Researcher: This site mixes exposed aromatic and aliphatic side chains with amides, hydroxyls and charges, so a binder has to cover greasy surface without stranding polar groups. The target is a STAS/SEC14 domain-containing protein from Christiangramia, possibly just one domain of it, and the design is a 71-residue minibinder.

Target sequence: MSASQKQVELGFVNLSFYKDHVISSIKEGSVIELEEINALLNECKKFFGDKPHIYISIRKNNYNVNPLMYSLLNDYKALKGIAIVTGKPQTLSTAIFESKFAHLPFKVFVNLEEAKLWVKNAI

Starting design: MEVILTPKEKEALKKAYLIYQEARKNGEKTADDFGRYFYKILYFFVKRKYGIDDKKEIKKVIEQIIKQLSQ

Modelled complex:
Amino acid sequence: MSASQKQVELGFVNLSFYKDHVISSIKEGSVIELEEINALLNECKKFFGDKPHIYISIRKNNYNVNPLMYSLLNDYKALKGIAIVTGKPQTLSTAIFESKFAHLPFKVFVNLEEAKLWVKNAI
Amino acid sequence: MEVILTPKEKEALKKAYLIYQEARKNGEKTADDFGRYFYKILYFFVKRKYGIDDKKEIKKVIEQIIKQLSQ
């Protein structure tokens, strides 16, 4: 079984790239601001170009995203949606809050399999 | 200190404030979590924008911001 086509490790995140989605795992204690968002966008643009894809975030760890940074995604048309995978109640509440800042489809799932099914329907 | 927000900052922070206030007004189960997250957003915003590390000073600036957002 083929896992991912490419893996990228940045200082704050591990990215696993697939044909139509990327799976992101951000490290414990990270604060996601402009520099971090730009690094994520650059890696996604390098791999996908203008191909439609979904960003899947596995939220096992505690980290903070400045939701003001979601406006940086307005011009990234290849990104068709964001999926959050978490079983933790606190992460669910913050994801719901964040979803109100997103200008693209934004959904929360309790497992990766459901997020992958959503990718098939969203692209 | 006097707080001056850019139009984009005020728009984003006002949106976060209203999301929290609406949850409170409606008695939503998420209201307490939204409040905690709203104040965390303000904490990191103030710390980054003004380079302040002292929690008491950050809290004073937060109070001024909320006053502006509630107008």

Modeller: Every structure and outcome here is computed, and nothing about binding is measured. Each step edits the working design, the best binder so far, and is compared with it.

Researcher: The first edit is D33E. In the binder's second helix, D33 hydrogen-bonds to the target's S93. What does a longer acid do?

Modeller: It comes out behind in the prediction, with no reliable binding pose. The charge is unchanged, so the extra length may misplace the carboxylate.

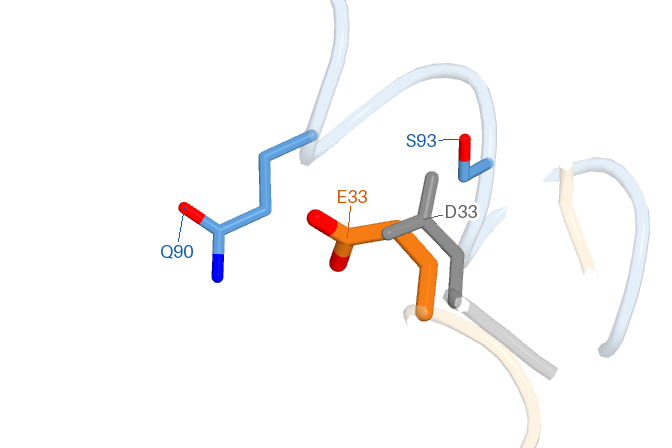
D33E near target Q90 and S93, with the old side chain gray, the new one orange and target residues blue. The close-ups each come from a single predicted structure, whose polar contacts are dashed; the discussion ignores those that don't recur across predictions.

Researcher: Next come A12L, A16V and R48F together. In the first helix, A12 touches target L68 and A16 touches target F97; in the second, R48 lies against target E33.

Modeller: The prediction puts this far behind, and the binder finds no convincing placement. Crowding at the alanines or losing a positive charge beside an acid could each contribute.

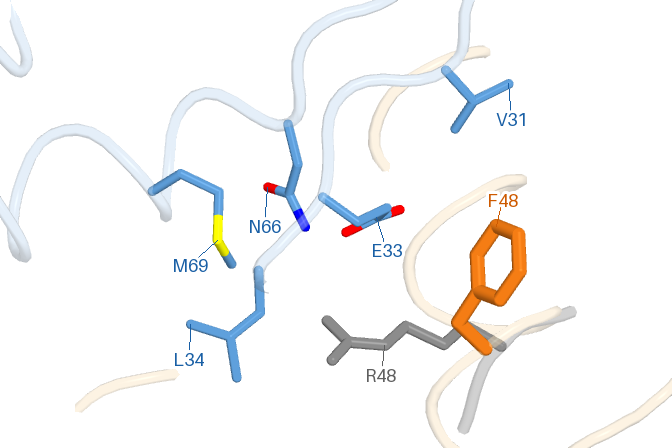
R48F with target V31, E33, L34, N66 and M69.

Researcher: What about F34V? This second-helix ring rests on the target's I96, F97 and K100.

Modeller: It falls far behind, without a dependable pose. Valine is short and branches next to the backbone, so it may both reach poorly and suit the helix less.

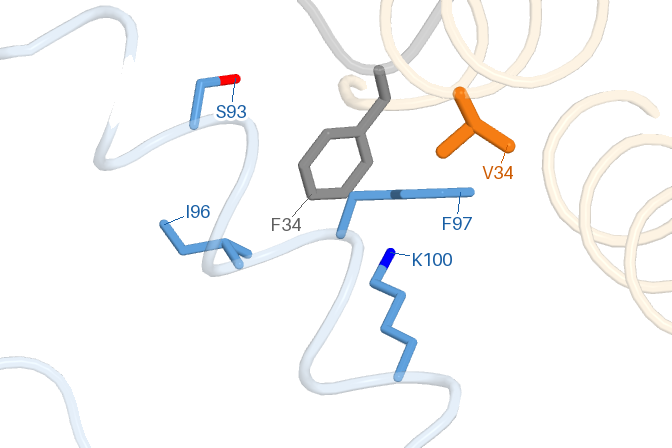
F34V with target S93, I96, F97 and K100.

Researcher: And K15I? From the first helix, K15 lies on target F101 and hydrogen-bonds to the backbone of target K100.

Modeller: This also comes out far behind, with the pose uncertain. A branched, wholly nonpolar side chain may fit badly where a flexible, polar one sits.

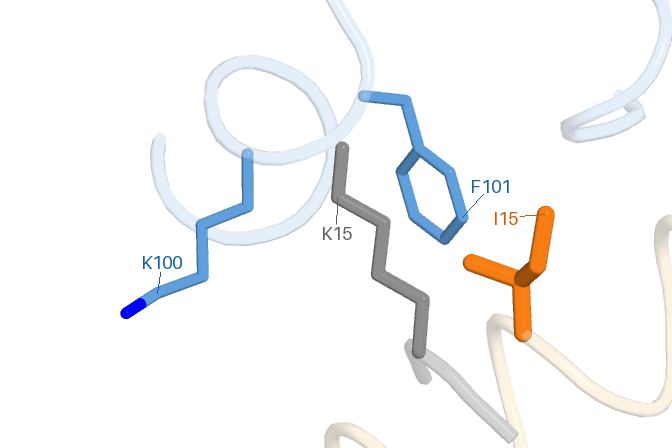
K15I beside target K100 and F101.

Researcher: I41V trims one carbon from a second-helix residue that touches the target's P67 and F97.

Modeller: The prediction places it behind, and no trustworthy pose emerges. Valine probably leaves this hydrophobic spot underfilled.

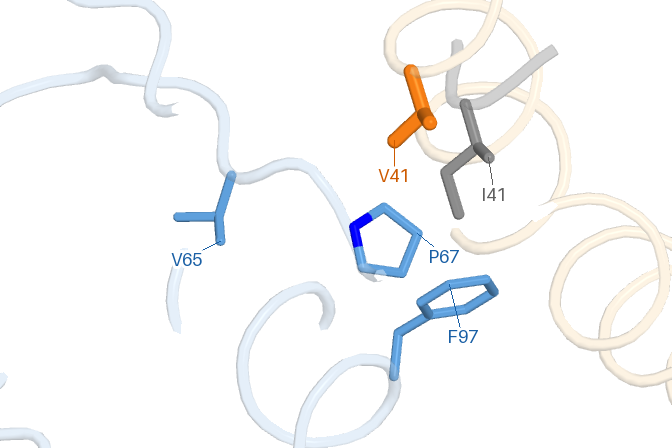
I41V with target V65, P67 and F97.

Researcher: Now L13W, in the first helix, where the leucine has no consistent contact with the target.

Modeller: It comes out ahead and becomes the working design. W13 reaches target N66 and P67, and the broad ring against proline is a plausible source of the gain. The neighbours shift too: binder A16 and I41 leave target F97 and gain P67 and N64 respectively, binder F38 meets F97, and K15 loses its backbone hydrogen bond.

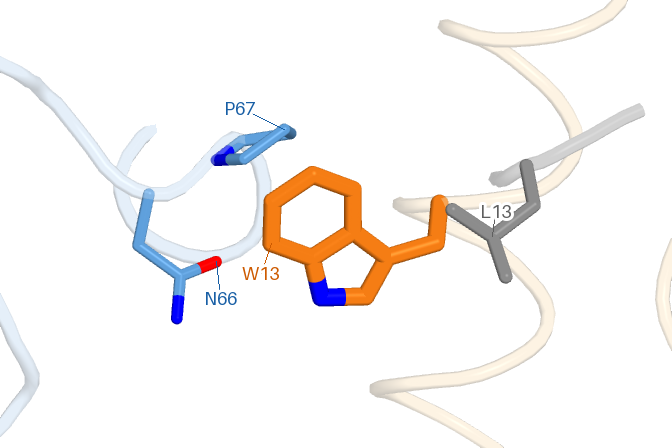
L13W with target N66 and P67.

Researcher: What happens with R48I? The arginine now touches target E33, hydrogen-bonds to the backbone of target V31 and forms a salt bridge with target E36.

Modeller: In the prediction it drops far behind and has no credible pose. Isoleucine offers neither charge nor a hydrogen-bond donor to this acidic patch, which may also bear on the earlier result with R48F.

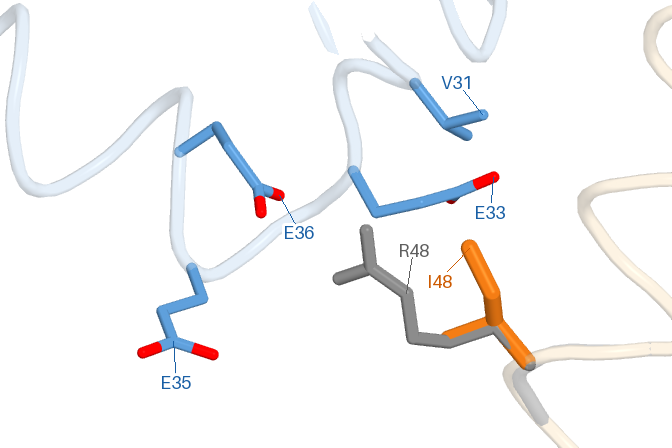
R48I, laid onto the earlier design's pose, with target V31, E33, E35 and E36.

Researcher: Then A16V, Y20L and F44L. In the first helix, A16 touches target P67 and F101, and Y20 grazes target F97. In the second, F44 covers target V31 and N64.

Modeller: The set comes out behind. V16 adds target F97, both leucines keep their predecessors' partners, and binder F38 loses F97. Valine may displace F38, or the lost rings may matter; the edits cannot be separated.

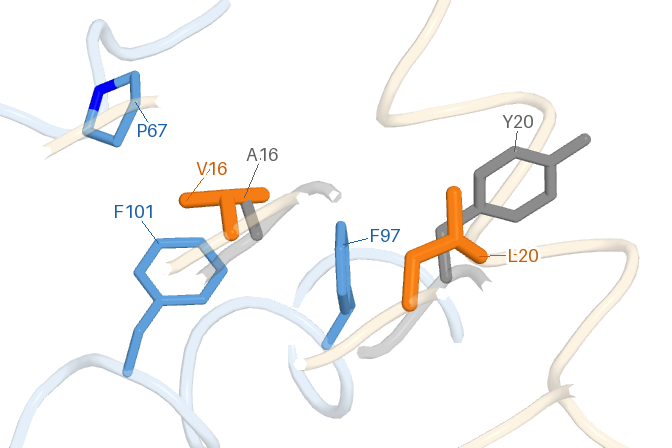
A16V and Y20L with target P67, F97 and F101.

Researcher: How about A12W, where the alanine touches only target L68?

Modeller: It ends up behind in the prediction. W12 reaches target L68, S71 and F101, and K15 regains its hydrogen bond, but binder A16 loses target P67 and binder F38 loses target F97. Despite its wider reach, the ring may be too bulky to seat well.

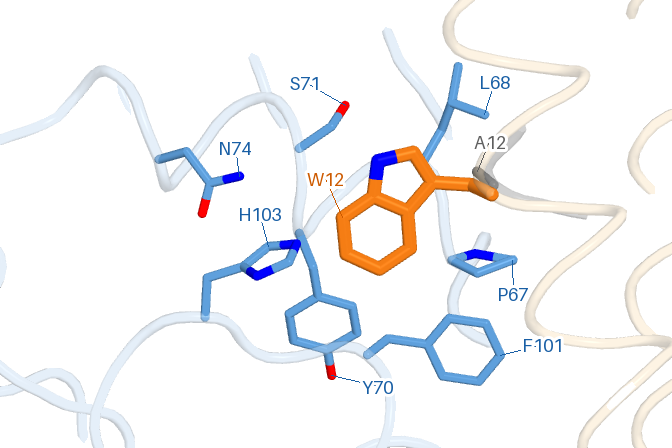
A12W with target P67, L68, Y70, S71, N74, F101 and H103.

Researcher: F44Y adds a hydroxyl to the ring lying on target V31 and N64.

Modeller: It comes out about level, so the working design keeps F44. Tyrosine has the same partners, and its hydroxyl appears to add little.

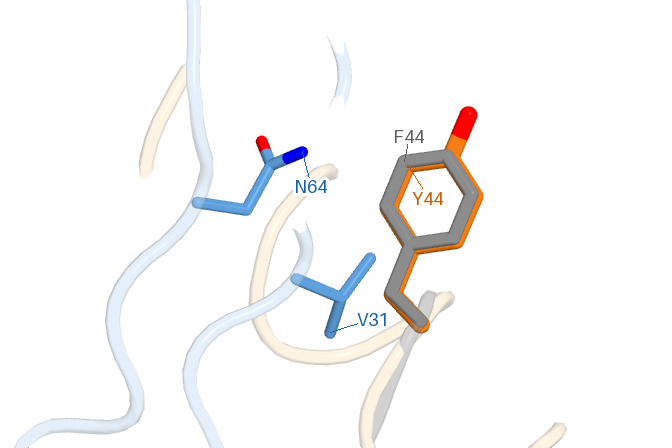
F44Y with target V31 and N64.

Researcher: Next is Y37Q. This second-helix tyrosine lies on target T94 and F97 and hydrogen-bonds to target E98 and the backbone of V65.

Modeller: The prediction leaves it far behind. Q37 still touches T94 and F97 but trades those hydrogen bonds for one to target S93. Binder K15 loses target F101, K40 loses its hydrogen bond to target N64, and I41 loses target P67, suggesting that tyrosine helps position the whole interface.

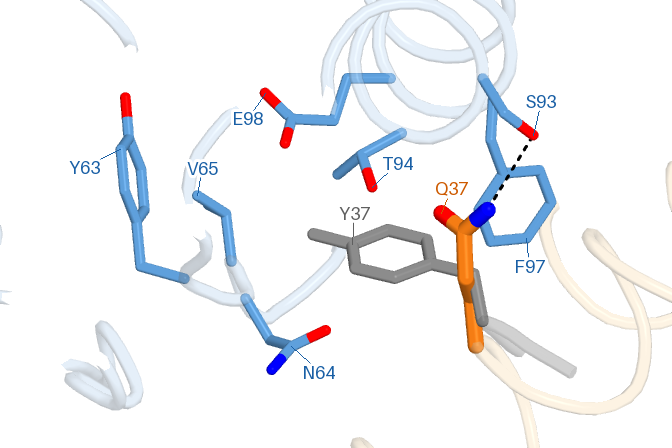
Y37Q with target Y63, N64, V65, S93, T94, F97 and E98.

Researcher: And Y37L, replacing that same tyrosine with something purely hydrophobic?

Modeller: It comes out behind, though less so than glutamine. L37 keeps target T94 and F97 without the hydrogen bonds, while binder A16, F34 and F38 lose target P67, K100 and F97 respectively. Nonpolar bulk seems to do only part of tyrosine's job.

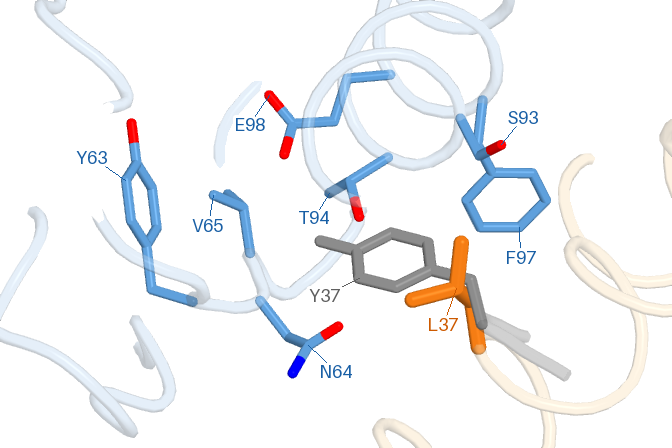
Y37L with target Y63, N64, V65, S93, T94, F97 and E98.

Researcher: Now K15N, D33N and F34Q together. K15 touches target F101, D33 bonds to target S93, and F34 covers target I96, F97 and K100.

Modeller: The result is roughly even in the prediction, and the edits are not kept. N15 and N33 only brush their partners, Q34 retains just F97, and binder Y37 gains target N64. The contacts do not explain this tolerance, but the earlier setbacks here may reflect the particular replacements more than any need for the originals.

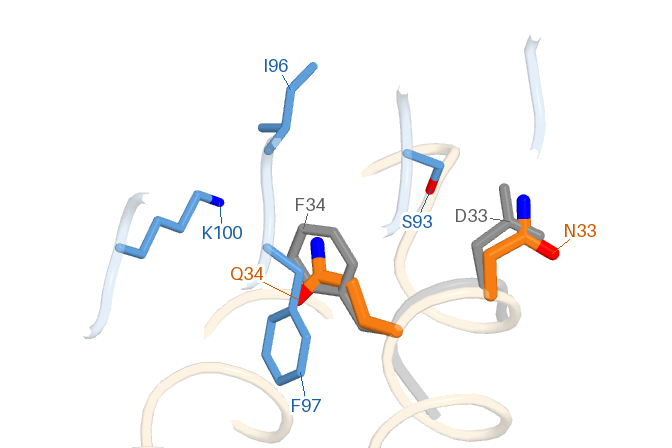
F34Q and D33N with target S93, I96, F97 and K100.

Researcher: What about A12T, again at the alanine against target L68?

Modeller: It comes out far ahead and joins W13 in the working design. T12 touches target P67, L68 and F101. Binder K8 reaches L68, K15 recovers its bond to the target K100 backbone, and A16 moves from P67 to target F97, which binder F38 leaves. Threonine probably fills a small gap that tryptophan overfills.

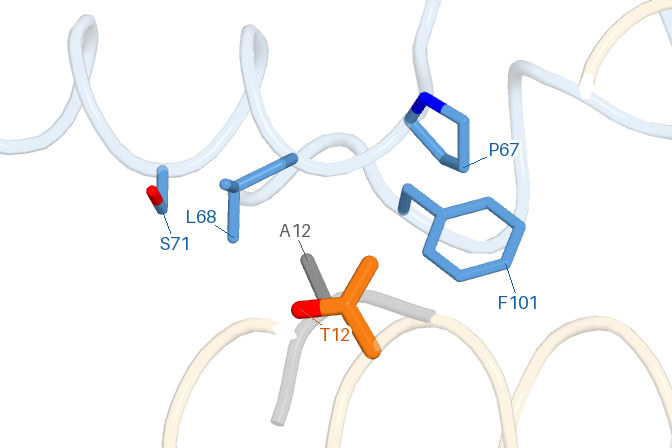
A12T with target P67, L68, S71 and F101.

Researcher: Next are E28D, F44Y and F45M. E28 sits in a binder loop without steady target contact, F44 covers target V31 and N64, and neighbouring F45 skims target E33 and N66.

Modeller: Together they land far behind in the prediction. D28 still has no steady partner, M45 skims the same residues, Y44 loses N64, and binder I41 gains target N66. These small shifts hardly explain the drop. Since F44Y alone is neutral in the earlier design, suspicion falls on the other edits or the combination.

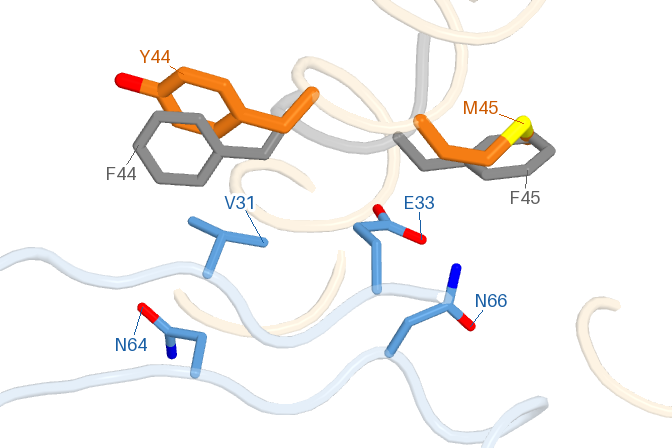
F44Y and F45M with target V31, E33, N64 and N66.

Researcher: And P7K, K40R and F44Y? P7, in the first helix, has no lasting target contact. K40, in the second, touches and hydrogen-bonds to target N64, while F44 covers target V31 and N64.

Modeller: This combination comes out ahead, and all its edits are kept. K7 makes no steady contact, R40 preserves the hydrogen bond with less packing, and Y44 keeps both partners. The contacts leave the gain unexplained. Replacing proline might steady the helix, but no single edit can take the credit.

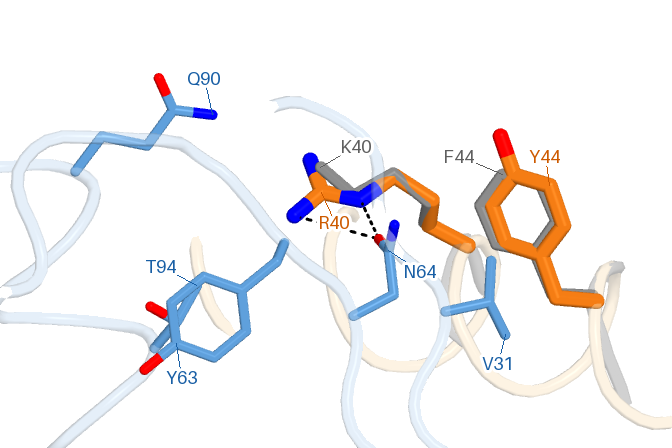
F44Y and K40R with target V31, Y63, N64, Q90 and T94.

Researcher: Which design is best overall?

Modeller: The one carrying P7K, A12T, L13W, K40R and F44Y. It is far ahead of the start in the prediction, with a confidently modelled interface.

Final design: MEVILTKKEKETWKKAYLIYQEARKNGEKTADDFGRYFYRILYYFVKRKYGIDDKKEIKKVIEQIIKQLSQ

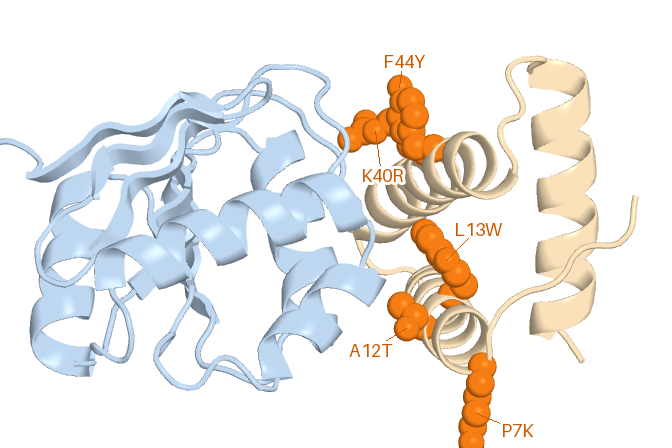
The final complex, with the target pale blue, the binder pale orange and side chains that differ from the start as orange spheres.

Researcher: So what does this target want from a binder?

Modeller: The predictions favor close hydrophobic cover of target P67, L68, F97 and F101, bordered by polar contacts. On the binder, that means a compact threonine at 12, tryptophan at 13 and isoleucine at 41, with A16, I19, F34 and F38 around target F97. Tyrosine at 37 supplies both a ring and hydrogen bonds to target V65 and E98. Arginine at 48 suits the acidic patch at target E33 and E36, while a donor at 40 and either aromatic ring tested at 44 suit target N64.

The predictions disfavor a very bulky residue at 12, shortening 41, and replacing Y37 with glutamine or leucine or R48 with a hydrophobic residue. Binder positions 15, 33 and 34 accept amides as a group, but isoleucine, glutamate and valine, respectively, each come out behind there.